Researcher: A loop lysine, set between a histidine and a proline, marks this site on pyrophosphatase PpaX from Bacillota.

The target sequence is: MIKSILFDFDGTLINTNDVIIEAWQYTYKHYGFDEVPVEHITKCFGEPLLVTMAREFPDIDPEESASVYRQRQADMAEKLVTVFDGIPVLLKELKRAGYKIGIVTSRTRESTMRYLKQFDIEEYFDGVVTCDDTDRHKPDPEPVLMGLKKLDTDKDCALMIGDSSFDMKSANNAGVKTVLVGWRAAAENGDVGECRVDYSIERPMDLMEILKEM

The starting minibinder, our first lead, is: MYLTQRQFDALFEIVKAIQKVMRALKKRAREMKEKGIDPEGVVFLEDTAAELQRIARPIADFQAKHAPPGSEQ

Structure prediction before any mutation:
């Protein structure tokens, strides 16, 4: 019987596509380049930022260009970062049904908590695991196992909800059943076909239908 | 297979070092070109910089494919 739901943050609960696109276009303009097609940017979403910076701006120290990018993201985050449609309703329904809810994110605690307050959804979460809480990171199982510990839940009683192969593999390695979400458009994290995906959902409230059948 | 963070960082230091040399060669070529000296030397430096970028590319591609999470954009 499922008692706990673990969510990834970026691409699952919050939509960062627009701020990422804005920060890239700003950085191109900052160094005197024309804007690029949005598809060029979205193809790179799964790449490490510094590697992409080294490739896109080979004449600039990648730490410098990444700093410009990160500052623009920070400046525009309040305006351009949103919560995905249906997420606040899902969180409310999960709490009303008695589930424990946790976050397992690669994001820092400071950043995660800032968005939780901004979107007024902090109250729904019984536990939050950030990159600050673990030595190992997804696809290692440690972040998911830490989430289980924070929610005081056995691996057999939890679901991991995420949008990427890193989420799926981390949960696979932890022995936790997985749900792949379909609402983060344009992002491709490759190797999802090499992961065990137990369920796929297209809308947040589809999760409630899966839970009813369990 | 995924790289550890230390492995990723080590490979990226190599990419950065190659690109630093590439930038120095481009800078020298520009200086010589502005002064109108040694056109064959300018071409050699520009070609060498391009080859260094070509060498760095597969390293960058490999580490991007095998990167640990936490490098989000």
């Amino acid at each position: 019987m499922i008692k706990s739901i673990l969510f990834d943050f970026d691409g699952t609960l919050i939509n960062t596509n627009d701020v990422i696109i804005e920060a890239w276009q700003y950085t191109y303009k900052h160094y005197g380049f024309d804007e690029v097609p949005v598809e060029h940017i979205t193809k790179c979403f799964g790449e490490p930022l510094l590697v992409t910076m080294a490739r896109e701006f080979p004449d600039i120290d990648p730490e410098e260009s990444a700093s410009v990018y990160r500052q623009r993201q920070a400046d525009m985050a309040e305006k351009l970062v949103t919560v995905f449609d249906g997420i606040p309703v899902l969180l409310k329904e999960l709490k009303r049904a008695g589930y424990k809810i946790g976050i397992v994110t690669s994001r820092t605690r400071e950043s995660t908590m800032r968005y939780l307050k901004q979107f007024d959804i902090e109250e729904y979460f019984d536990g939050v695991v950030t990159c600050d809480d673990t030595d190992r990171h997804k696809p290692d199982p440690e972040p998911v196992l830490m989430g289980l510990k924070k929610l005081d839940t056995d691996k057999d009683c939890a679901l991991m909800i995420g949008d990427s192969s890193f989420d799926m593999k981390s949960a696979n390695n932890a022995g936790v059943k997985t749900v792949l979400v379909g609402w983060r458009a344009a992002a491709e994290n490759g190797d999802v076909g090499e992961c065990r995906v137990d369920y796929s959902i297209e809308r947040p409230m589809d999760l409630m239908e899966i839970l009813k059948e369990m | 297979m995924y790289l550890t963070q230390r492995q990723f960082d080590a490979l990226f230091e190599i990419v950065k070092a190659i690109q630093k040399v590439m930038r120095a060669l481009k800078k020298r070529a520009r200086e010589m070109k502005e002064k109108g000296i040694d056109p064959e030397g300018v071409v050699f430096l520009e070609d060498t910089a391009a080859e260094l970028q070509r060498i760095a590319r597969p390293i960058a591609d490999f580490q991007a494919k095998h990167a640990p999470p936490g490098s989000e954009q």

Modeller: All the structures and binding effects here are computed, not measured. The binder's two helices lie against target residues between P48 and P62, while its tail passes target K138 and reaches W24.

Researcher: How does the first trial, F12Y/R23I in helix 1, fare?

Modeller: It is a poorer predicted binder. Binder F12 rested on target L50, V51, A54 and P62, and R23 hydrogen-bonded to the target's P58 backbone. Adding a hydroxyl beside a nonpolar patch or removing arginine's donors could be costly, but the variant cannot be placed reliably.

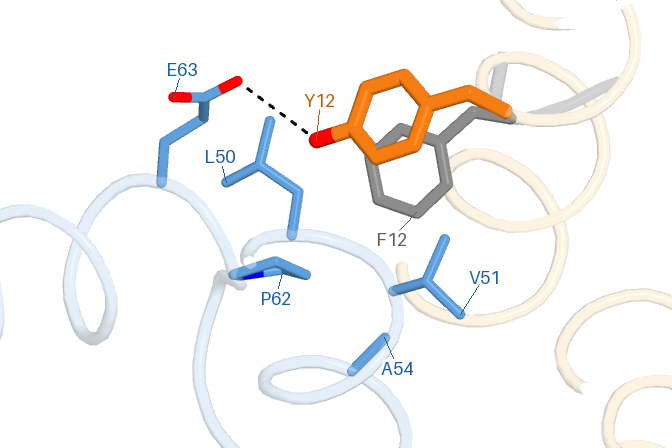
F12Y, with the old side chain gray, the new one orange, and target L50, V51, A54 and P62 blue. In every panel, a dashed line is a polar contact in that particular model; the discussion ignores those that don't recur across predictions.

Researcher: And F8S/Q73I, in helix 1 and at the tail's tip?

Modeller: Computed binding goes up greatly, making this the current lead. S8 gives up phenylalanine's contacts with target P48 and V51. I73 trades hydrogen bonds around target W24 and T52 for packing against D10, T16 and I20, and its backbone bonds to the target's Y69 and Q73. Either mutation could be responsible.

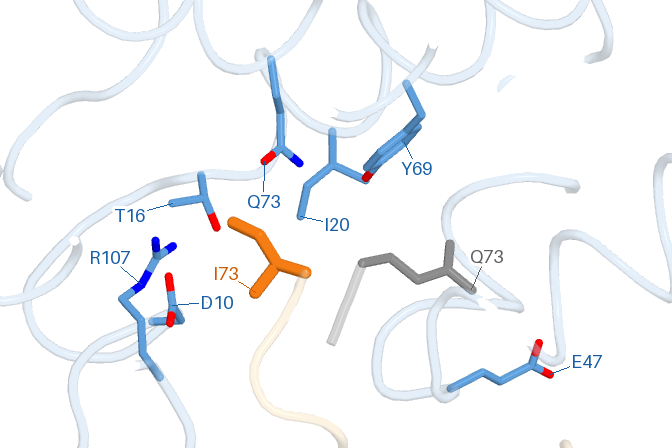
Binder Q73I among target D10, T16, I20, Y69 and Q73.

Researcher: What about R23M/E72N?

Modeller: It is far inferior by the score. Methionine cannot make R23's hydrogen bond to target P58, nor asparagine the salt bridge from tail residue E72 to target R70. Either loss may matter, though the new pose is uncertain.

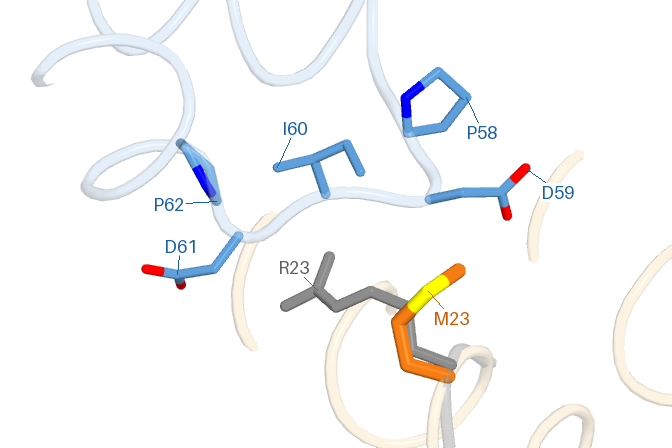
R23M, laid onto the earlier pose, near target P58, D59 and I60.

Researcher: M22R/A64V, one in each helix?

Modeller: That is expected to reduce affinity sharply. M22 lay against target P58, and A64 against target E47. Added charge or branching may fit badly there, but no dependable structure shows it.

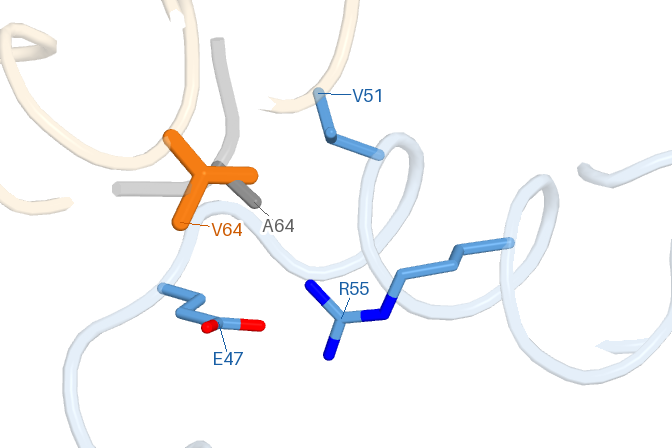
A64V beside target E47, V51 and R55.

Researcher: What does F12M/G70A do?

Modeller: Computed binding goes down steeply. The target's L50 patch loses its aromatic partner, and the binder's tail loses a flexible glycine near target S106. With the docking unresolved, both remain possible causes.

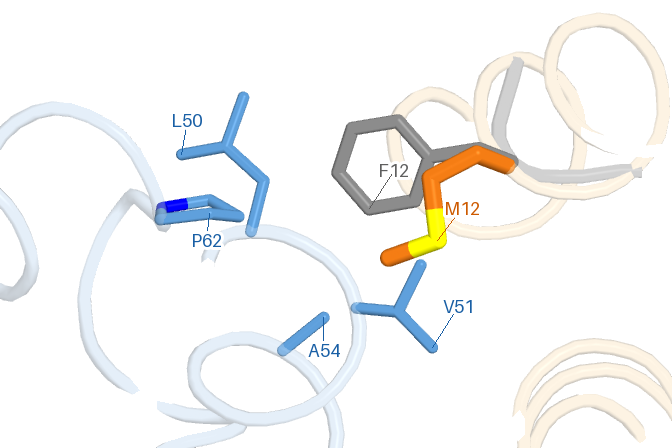
F12M, laid onto the earlier pose, by target L50, V51 and P62.

Researcher: And F12W/I73Y?

Modeller: It is a much poorer predicted binder. W12 still covers the target's nonpolar patch, but Y73 only grazes its surroundings and loses the backbone bonds to target Y69 and Q73. Binder Q19 also leaves target P58. Tyrosine may be too bulky, though tryptophan could share the blame.

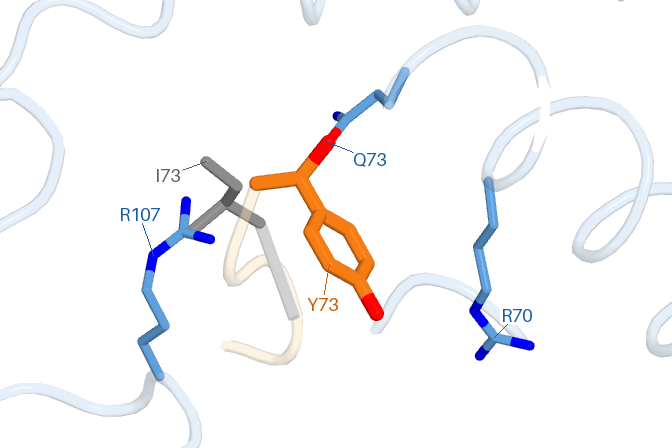
I73Y near target R70, Q73 and R107, with the old binder laid onto the new pose.

Researcher: How about F12M/P68D?

Modeller: The pair is expected to hurt badly, and yields no trustworthy pose. The ring at 12 goes again, while a charge replaces a tail proline that brushed target P48, K138 and F166. Two setbacks now cast suspicion on F12M without isolating it.

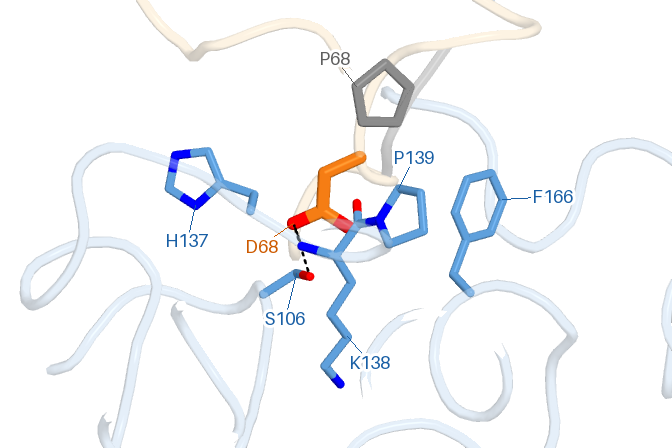
P68D near target H137, K138 and F166.

Researcher: What happens with P68T/P69E in the tail?

Modeller: It is a better predicted binder and becomes the current lead. T68 settles against target H137, K138 and P139. E69 hydrogen-bonds to target S106 and makes both a salt bridge and a backbone bond with K138, despite the target's acidic D167 nearby. Binder G70 gains a backbone bond to target G46. Proline lacks an amide hydrogen and restricts the chain, so its replacement plausibly permits this network.

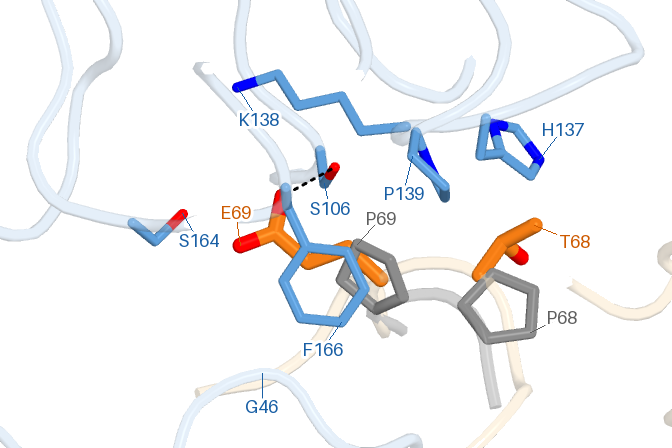
P68T/P69E among target G46, S106, H137, K138 and P139.

Researcher: And the loop mutations Y2L/T68N?

Modeller: Computed binding goes down. L2 keeps target P139 but loses tyrosine's hydrogen bond to D140, and N68 touches only target H137. Thinner contact with this target loop probably explains the drop.

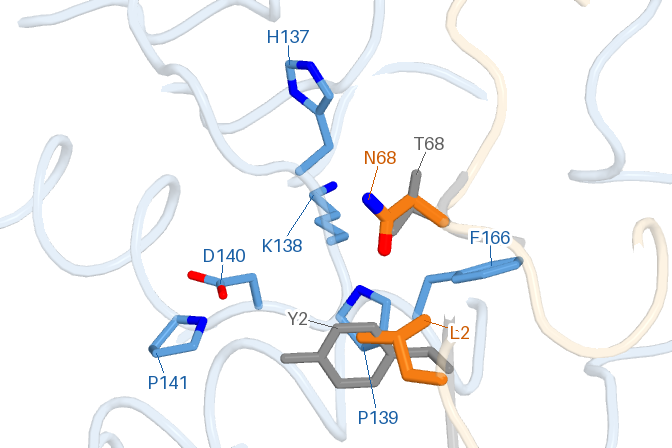
Y2L/T68N beside target H137, P139 and D140.

Researcher: Q5E/R23W, both in helix 1?

Modeller: By the score, it is far inferior. Q5 only skimmed target H137, whereas R23 bonded to target P58 and lay along D59 and I60. That acidic loop may suit arginine better than tryptophan, but the variant's placement is too uncertain to tell.

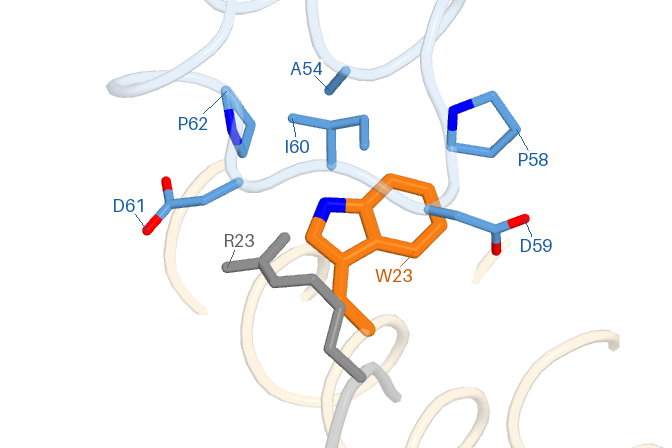
R23W near target P58, D59, I60 and D61.

Researcher: What does A60L do in helix 2?

Modeller: It is expected to enhance affinity, and joins the current lead. Alanine hardly reached target V51, while leucine spans V51, A54 and R55. The longer nonpolar side chain appears to fill spare room, outweighing packing lost by binder Q19 and E69.

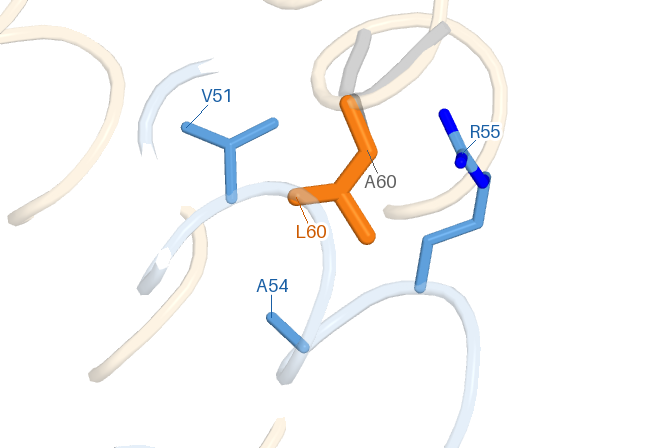
A60L against target V51, A54 and R55.

Researcher: And A64K/E69H?

Modeller: Computed binding goes down sharply. K64 gains a salt bridge with target E47 but sits near the like charge of target R55. H69 keeps the hydrogen bonds yet loses the salt bridge to target K138. Repulsion may contribute, though the contacts don't clearly explain so large a fall.

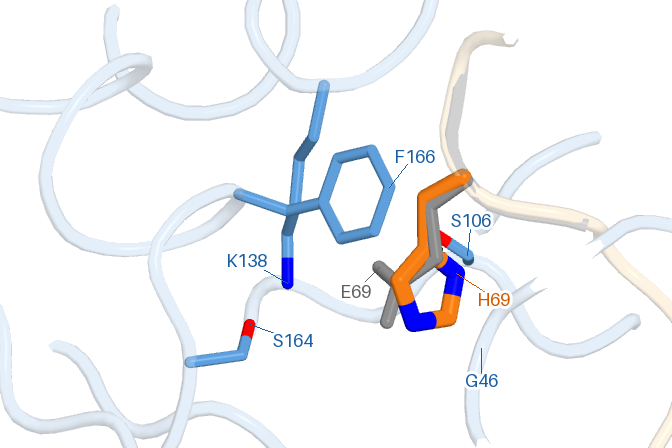
E69H among target S106, K138 and F166.

Researcher: What about restoring both prolines, T68P/E69P?

Modeller: That is expected to hurt. The tail loses its hydrogen bonds to target S106, K138 and G46, along with packing against H137 and P139, which suggests this network matters.

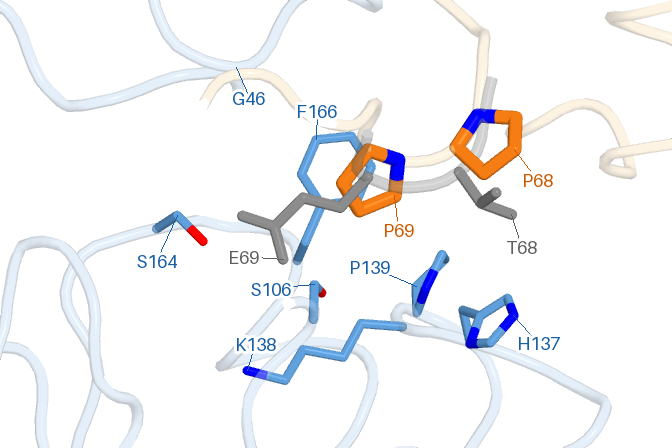
T68P/E69P near target G46, S106, H137 and K138.

Researcher: And the single reversion I73Q?

Modeller: Predicted binding is about level, so I73 stays. Glutamine again hydrogen-bonds to target W24 and T52, while binder E72 takes over the backbone bonds to target Y69 and Q73. The tip seems to have two comparable arrangements. This hints that F8S drove the earlier gain, although the binder has changed since.

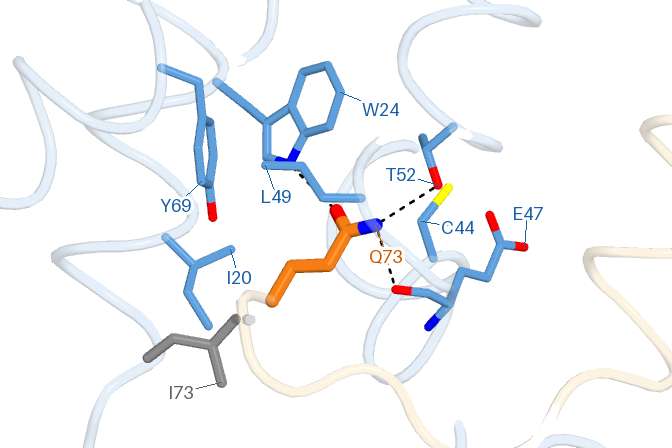
I73Q beside target W24, E47 and T52.

Researcher: How does E69Q/I73V compare?

Modeller: It is roughly equal by the score, and the current lead stands. Q69 keeps the hydrogen bonds to target S106 and K138, shedding both the salt bridge and the repulsion from target D167, which may cancel. V73 retains the backbone bonds and still touches target D10 and I20.

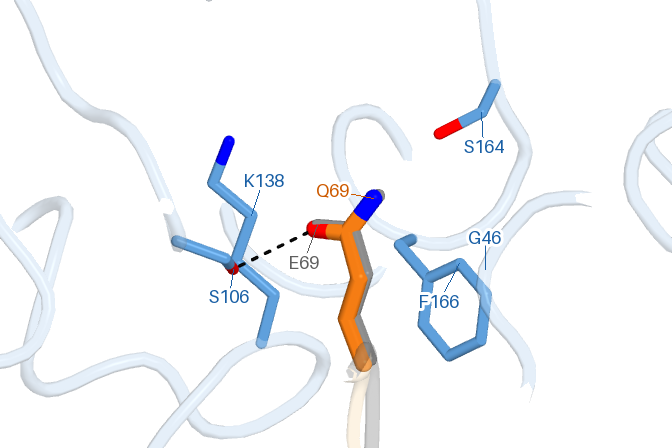
E69Q among target S106, K138 and F166.

Researcher: And T68P alone?

Modeller: Computed binding hardly moves, and T68 stays. Proline touches only target H137, and binder E69 loses its salt bridge to target K138. Since this is tolerated, the double proline penalty points to position 69.

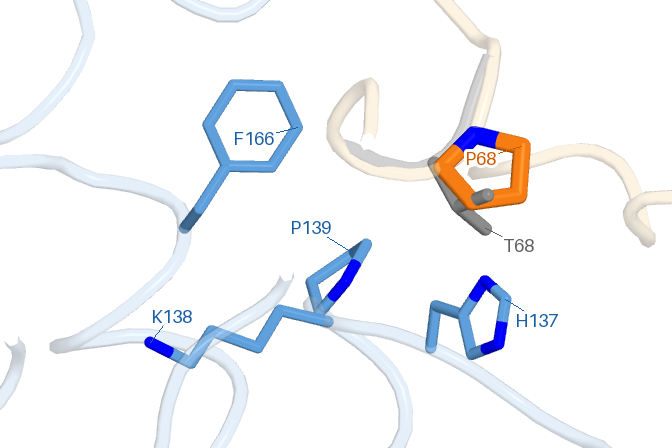
T68P beside target H137, K138 and P139.

Researcher: What about R23L/I73M?

Modeller: It is a poorer predicted binder. L23 touches target D59 but lacks arginine's hydrogen bond to P58 and salt bridge with D61. Binder Q19 switches hydrogen-bond partners, and M22 leaves target P58. M73 moves to target W24, C44 and F45. Losing arginine is a plausible cause, though not an isolated one.

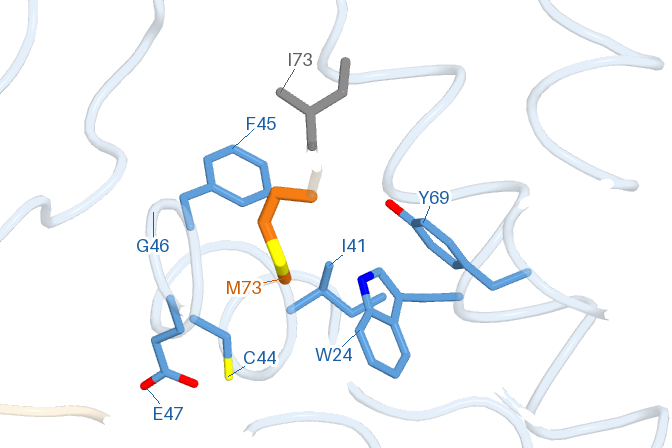
I73M near target W24, C44 and F45.

Researcher: Which design is best overall?

Modeller: The one carrying F8S/A60L/P68T/P69E/Q73I, a far better predicted binder than the start, with a confidently modelled interface.

Its sequence is: MYLTQRQSDALFEIVKAIQKVMRALKKRAREMKEKGIDPEGVVFLEDTAAELQRIARPILDFQAKHATEGSEI

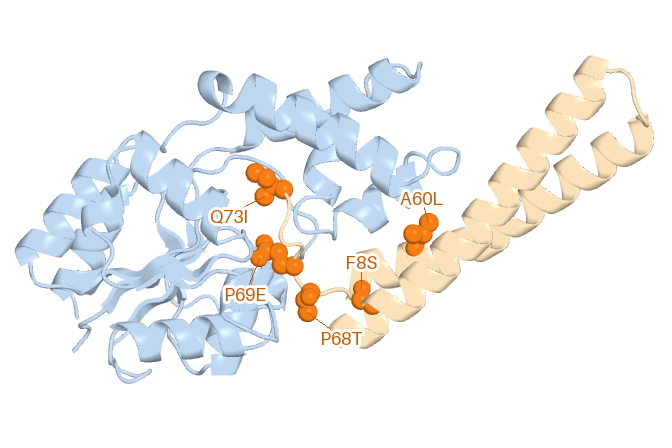
The final complex, with the target pale blue, the binder pale orange and the mutated side chains as orange spheres.

Researcher: So what does this target want from a binder?

Modeller: The predictions favor nonpolar cover around target V51 and A54, from phenylalanine at binder position 12 and leucine at 60. They favor basic binder residues, R23 and K26, facing target D59 and D61. At binder position 69, glutamate or glutamine can bond to target S106 and K138, with charge apparently optional. Position 68 accepts threonine or proline, 73 accepts isoleucine, valine or glutamine, and 8 needs no aromatic ring.

They disfavor proline at 69. Every trial replacing binder F12, R23 or A64 also lost ground, as did the one with tyrosine at 73, but those mutations always had partners, so the warnings are less certain.